# Substitutions in a minibinder against holo-[acyl-carrier-protein] synthase

A lone cysteine, in a loop between two strands, marks the binding site on holo-[acyl-carrier-protein] synthase from Pseudomonadota. The starting design, a 65-residue minibinder, met this site with its first helix and first strand. All structures and outcomes here were predicted rather than measured, and experiments might show different effects on binding.

Target sequence: MSMHIGIDIVEIERIRTASRRSGEGFLNRVYTAPERDYIGDAEANAERAAGIWAAKEAAVKALGTGFRDGIQFHDLRIEHEEAGRPYLVFGGRFLEEMQRSGLTAASLSISHCGTHAVAAVVLG

Starting binder sequence: GLSPEQKRRQHDQIKRKIHETVLYALQRGATAIEIDFEQEGDRVRLKLTFWNEKGEVIHRYNELI

A model of the two together, with the target as the first chain:
Amino acid sequence: MSMHIGIDIVEIERIRTASRRSGEGFLNRVYTAPERDYIGDAEANAERAAGIWAAKEAAVKALGTGFRDGIQFHDLRIEHEEAGRPYLVFGGRFLEEMQRSGLTAASLSISHCGTHAVAAVVLG
Amino acid sequence: GLSPEQKRRQHDQIKRKIHETVLYALQRGATAIEIDFEQEGDRVRLKLTFWNEKGEVIHRYNELI
């Protein structure tokens, strides 16, 4: 059975600090323009930024690759349904690797508390 | 609060529990997962809910870590 799972947990303060220290460099590398619109002020809304970051890390862990061989953060986009449920949209090298591995779909869950964000991704 | 080493162990335990529970649920037909966790003092309440393709809950996990 070909089941691919990735999980990531991140301290929200780490993401807030990266946003503050590196500013546009960090934000532009990790988040797409729509994701940045969703996040708004990344220092003030660091939990949103951390959730999306954790989701992207979980996705590449599920694929087994990490961000290598041309797989980039922008290959992955976290979008939201009308009711607010997040889901993954993937393209670029990430999609190519999914296809090579016979994977066609993703299930995503993101949660955060006052200090941490966590995401789980299952590819199938 | 927790030391950096204690936080790292807590994070590793949370990842392990999620991974083990997801594998268990997928083998039983899970097609969707919901994660919820809340800070309770120095510990984290981790909740996982799994559904099959019919929308039925097939497994839940709820522990303080």
């Amino acid at each position: 059975m070909s089941m691919h799972i990735g999980i990531d947990i991140v301290e929200i303060e780490r993401i807030r600090t990266a946003s503050r220290r590196s500013g546009e460099g960090f934000l532009n590398r990790v988040y797409t323009a729509p994701e940045r619109d969703y996040i708004g002020d990344a220092e003030a809304n660091a939990e949103r930024a951390a959730g999306i970051w954790a989701a992207k890390e979980a996705a590449v862990k599920a694929l087994g690759t990490g961000f290598r061989d041309g797989i980039q953060f922008h290959d992955l986009r976290i979008e939201h349904e009308e009711a607010g449920r997040p889901y993954l949209v993937f393209g670029g090298r990430f999609l190519e690797e999914m296809q090579r591995s016979g994977l066609t779909a993703a299930s995503l869950s993101i949660s955060h508390c006052g200090t941490h964000a966590v995401a789980a991704v299952v590819l199938g | 609060g927790l030391s950096p080493e204690q936080k790292r162990r807590q994070h590793d335990q949370i990842k392990r529990k999620i991974h083990e529970t997801v594998l268990y649920a997928l083998q039983r037909g899970a097609t969707a997962i919901e994660i919820d966790f809340e800070q309770e003092g120095d510990r984290v309440r981790l909740k996982l809910t799994f559904w099959n393709e019919k929308g039925e809950v097939i497994h839940r996990y709820n522990e303080l870590i």

Each candidate was made from the running best, initially the starting design, and compared with it. All substitutions were in the binder.

## Lys15Leu

Lys15Leu was predicted to weaken binding. The helical lysine had rested against target Ile7 and Ile9, near the like charge of target Lys61. Leucine removed that potential repulsion, yet the candidate could not be placed reliably, a result the contacts did not explain.

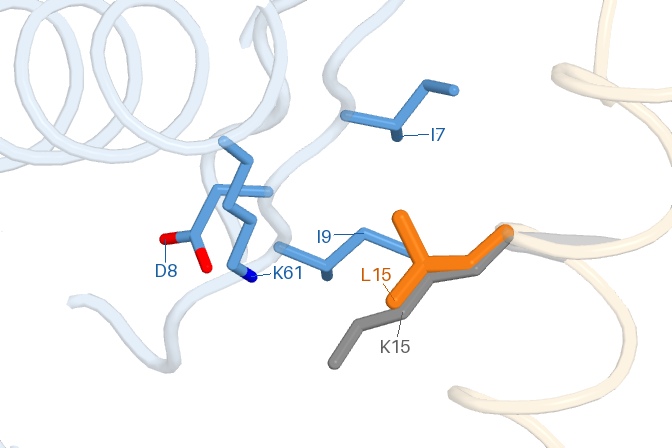
Lys15Leu overlaid on the earlier pose, with the old side chain gray, the new one orange, and target Ile7, Asp8, Ile9 and Lys61 blue. Dashes in these pictures mark polar contacts in a single prediction; the text goes by what most predictions agree on, which may be fewer bonds.

## Lys7Ala and Ile35Lys

Together, Lys7Ala and Ile35Lys were predicted to be harmful. Binder Lys7 had formed a salt bridge from the helix to target Glu11, while strand residue Ile35 had covered target Ser109, Ser111 and Ala120. No dependable binding mode remained. Losing the ion pair, burying a charge, or both could have been responsible.

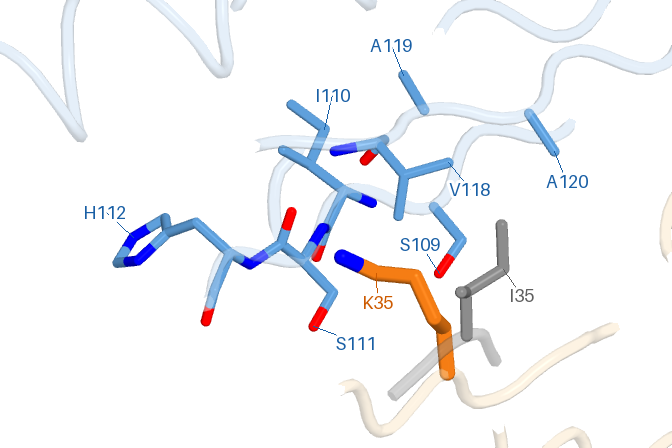
Ile35Lys overlaid on the earlier pose, near target Ser109, Ser111, Val118 and Ala120.

## Lys7Arg

Lys7Arg was predicted to be harmless but offered no gain and was not kept. The salt bridge to target Glu11 gave way to glancing contact with target Thr115 and His116, suggesting that this ion pair was dispensable.

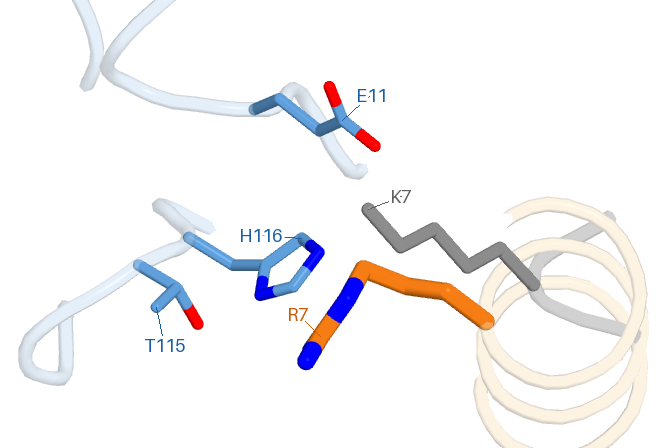
Lys7Arg with target Glu11, Thr115 and His116.

## Phe37Asn

The Phe37Asn candidate was inferior by the score. On the binder's first strand, phenylalanine had spanned target Ser111 to Cys113 and His116 to Val118, with a backbone hydrogen bond to Ser111. With asparagine the binder's placement became uncertain, probably because a small polar amide could not replace the ring's broad nonpolar surface.

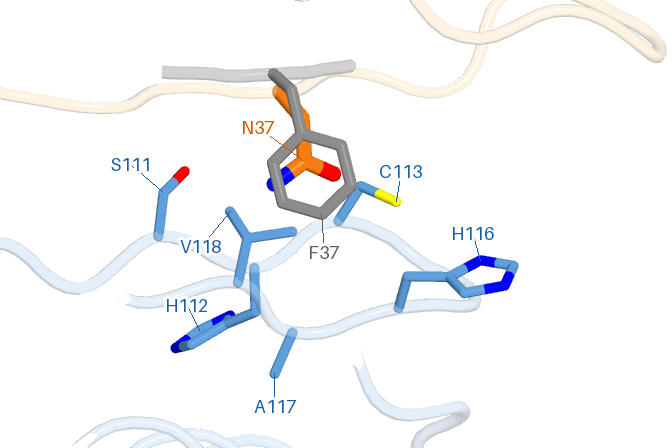
Phe37Asn with target Ser111, Cys113, His116 and Val118.

## Glu34Ala and Asp36Asn

Combining Glu34Ala with Asp36Asn left predicted binding about the same, and neither was retained. These strand positions only grazed target Ser109 and Ser111, respectively, before and after, so their negative charges appeared to contribute little.

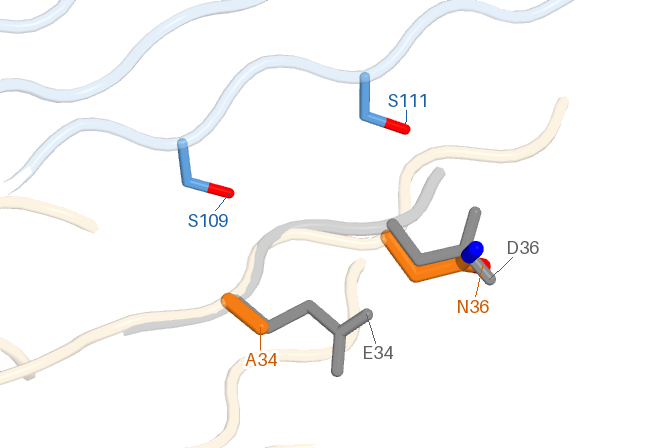
Glu34Ala and Asp36Asn with target Ser109 and Ser111.

## Ile18Ala and Ile33Phe

Ile18Ala with Ile33Phe was predicted to strengthen binding greatly, and this candidate became the running best. On the binder's strand, Ile33 had scarcely reached the target, whereas Phe33 lay against target Ser107, Leu108, Ser109, Ala120 and Val122. On the helix, Ala18 preserved contact with target Ile7. Among other shifts, binder His11 gained contact with target Glu11, and binder His19 lost target Ile7.

The ring plausibly filled a shallow space over the target's small side chains, and alanine may have made room for it. Neither substitution was tested alone, so the gain belonged to the pair.

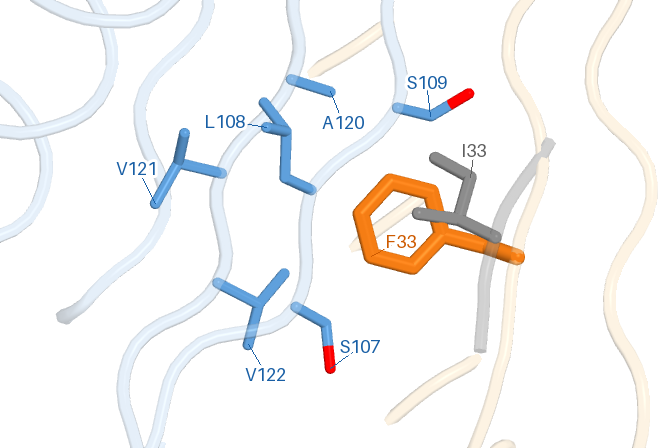
Ile33Phe with target Ser107, Leu108, Ser109, Ala120 and Val122.

## Ile35Glu

A large loss of binding was predicted for Ile35Glu. The isoleucine had packed against target Ser109, Val118 and Ala120 while its backbone hydrogen-bonded to Ser109. Glutamate yielded no reliable complex, likely because burying a carboxylate on this largely nonpolar patch would strip away its water without supplying a countercharge.

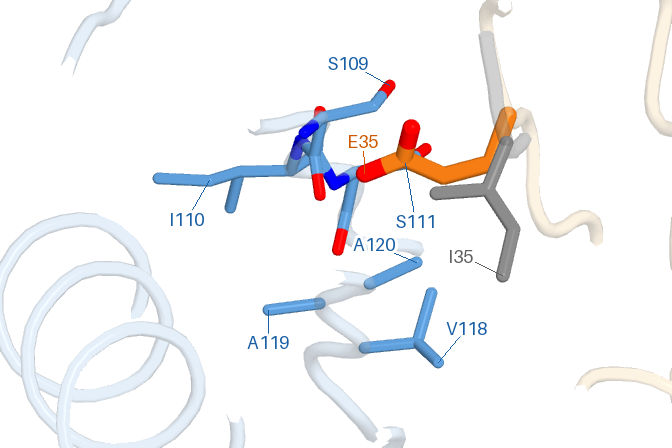
Ile35Glu overlaid on the earlier pose, near target Ser109, Val118 and Ala120.

## Asp36Val

Asp36Val was neutral by the score and was set aside. Valine gave up the aspartate's hydrogen bond to target Ser111 and only brushed that residue. A backbone hydrogen bond from binder Phe37 to the same serine reappeared, perhaps compensating.

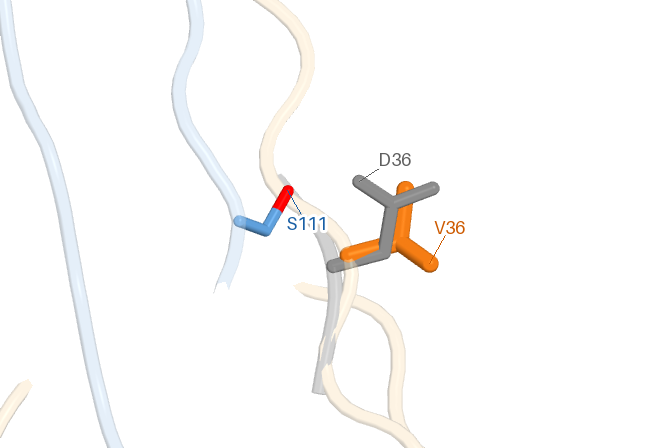
Asp36Val with target Ser111.

## His19Tyr

Predicted binding was essentially unchanged by His19Tyr, which was not kept. Both rings leaned from the helix onto target Ile5, and the larger tyrosine found no additional partner.

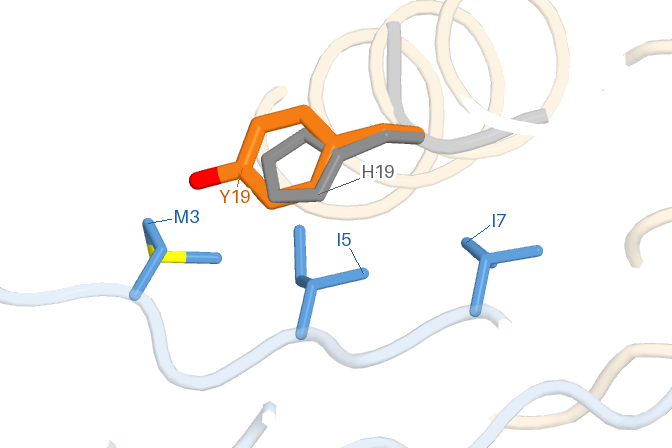
His19Tyr with target Met3, Ile5 and Ile7.

## Ala18Val and Phe33Trp

The candidate carrying Ala18Val and Phe33Trp was far inferior by the score. Valine still touched target Ile7, and tryptophan kept the phenylalanine's partners while adding a hydrogen bond to target Ser107. However, binder Leu26 lost target Ile5, and binder Ile35 lost target Ala120. The added bulk may have disturbed the surrounding fit, although the effects of the two substitutions could not be separated.

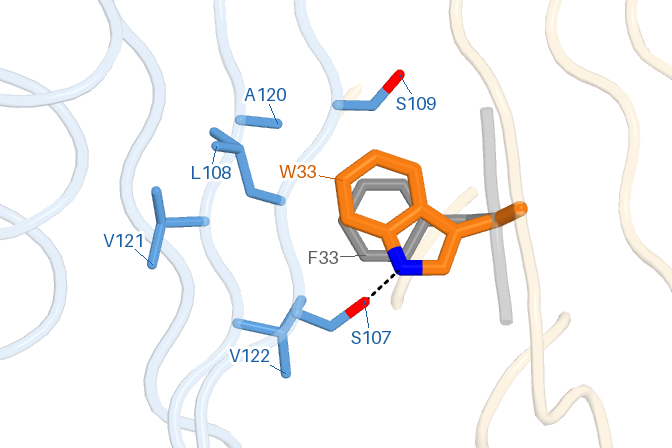
Phe33Trp with target Ser107, Leu108, Ser109, Ala120 and Val122.

## Glu34Leu

Glu34Leu was predicted to be harmless, and the running best stood. Like glutamate, leucine merely skimmed target Ser109, so its nonpolar surface apparently had little to cover.

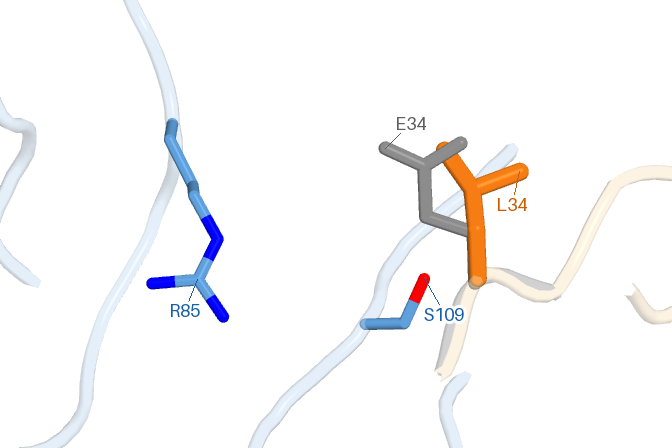
Glu34Leu with target Arg85 and Ser109.

## His11Leu and Phe33Gln

His11Leu and Phe33Gln together were predicted to weaken binding severely. On the helix, leucine stayed against target Ile9 and His116 but lost the histidine's hydrogen bond to His116 and its contact with target Glu11. Glutamine exchanged the phenylalanine's packing for hydrogen bonds to target Ser107 and the backbone of Ala120. The salt bridge from binder Lys7 also disappeared. The new polar bonds seemingly could not offset these losses, though neither substitution could be blamed alone.

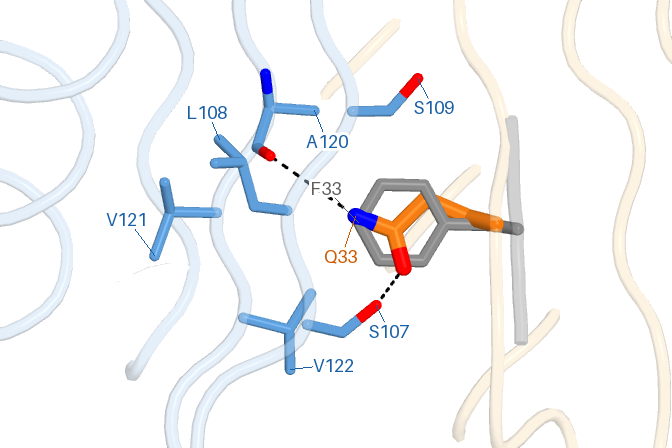
Phe33Gln with target Ser107, Leu108, Ser109, Ala120 and Val122.

## Val44Leu

Val44Leu was predicted to be helpful and was carried into the running best. Valine, on the binder's second strand, had made no consistent target contact, whereas leucine reached target His116. Binder Phe37 regained its backbone hydrogen bond to target Ser111, and binder Gln39 settled against target Thr115, while some packing on target Ser111 and Ala120 was lost. The longer side chain probably extended the buried surface beside the target's loop.

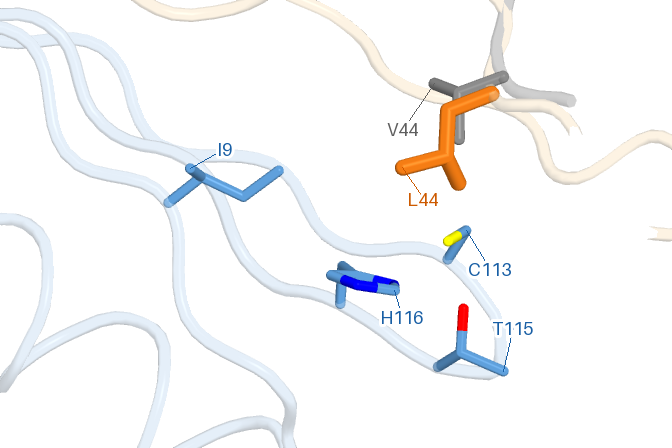
Val44Leu with target Ile9, Cys113, Thr115 and His116.

## Val22Ile and Asp36Lys

Pairing Val22Ile with Asp36Lys made no clear difference to the score, and neither was adopted. Isoleucine met target Ile5 from the helix as valine had, suggesting that the extra carbon was tolerated. Lysine lost the aspartate's hydrogen bond to target Ser111.

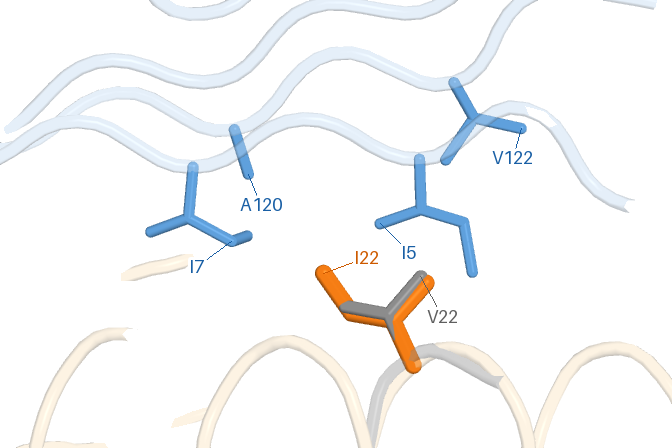
Val22Ile with target Ile5, Ile7, Ala120 and Val122.

## Glu38Asp

Glu38Asp was predicted to be neutral and was not retained. Both acidic side chains made only marginal contact from the strand to target Cys113, so shortening this one presumably sacrificed little.

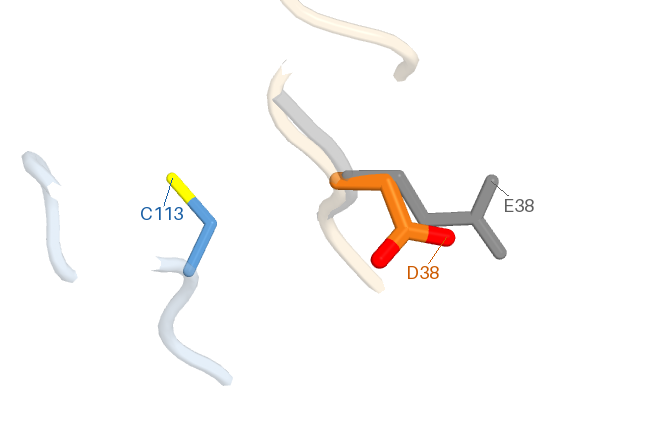
Glu38Asp with target Cys113.

## Glu34Lys and Asp36Lys

With Glu34Lys and Asp36Lys, predicted binding stayed about level, leaving the running best in place. The lysines lightly touched target Ser109 and Ser111, and the aspartate's hydrogen bond was lost. Tolerance of a double charge reversal suggested that both side chains faced mostly toward solvent.

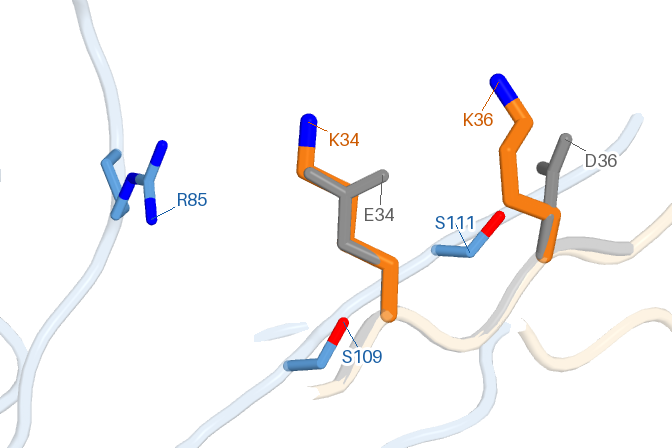
Glu34Lys and Asp36Lys with target Arg85, Ser109 and Ser111.

## Ile18Ala, Ile33Phe and Val44Leu combined

The best design overall carried Ile18Ala, Ile33Phe and Val44Leu. It was far superior to the start by the score, and its interface was predicted with confidence.

Final binder sequence: GLSPEQKRRQHDQIKRKAHETVLYALQRGATAFEIDFEQEGDRLRLKLTFWNEKGEVIHRYNELI

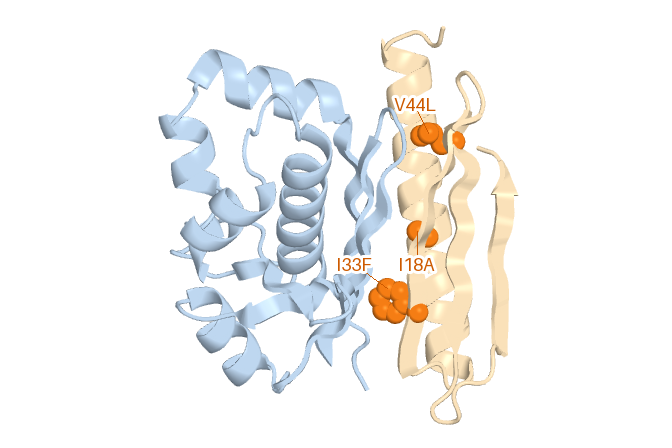
The final complex, with the target pale blue, the binder pale orange, and the side chains from Ile18Ala, Ile33Phe and Val44Leu as orange spheres.

## What the predictions favored

The predictions favored a binder strand joined by backbone hydrogen bonds to target Ser109 and Ser111, with nonpolar side chains at alternating positions. Binder Phe33 covered target Ala120 and Val122, binder Ile35 met target Val118, and binder Phe37 lay against target Cys113 and His116. Leucine at binder position 44 was long enough to reach that histidine too.

On the binder's helix, Ala18 was favored in combination with Phe33. Nonpolar Val22, Leu23 and Leu26 covered target Ile5, while binder His11 and Lys15 lay over target Ile9. Binder positions 34, 36 and 38 accepted every substitution tried, without predicted benefit.

The changes to avoid in the binder, by these predictions, were a charge at position 35, a small polar residue at 37 and leucine at 15, along with enlarging 18 and 33 together or pairing Leu11 with a polar residue at 33. Overall, well-fitted nonpolar packing appeared to matter more than additional side-chain hydrogen bonds.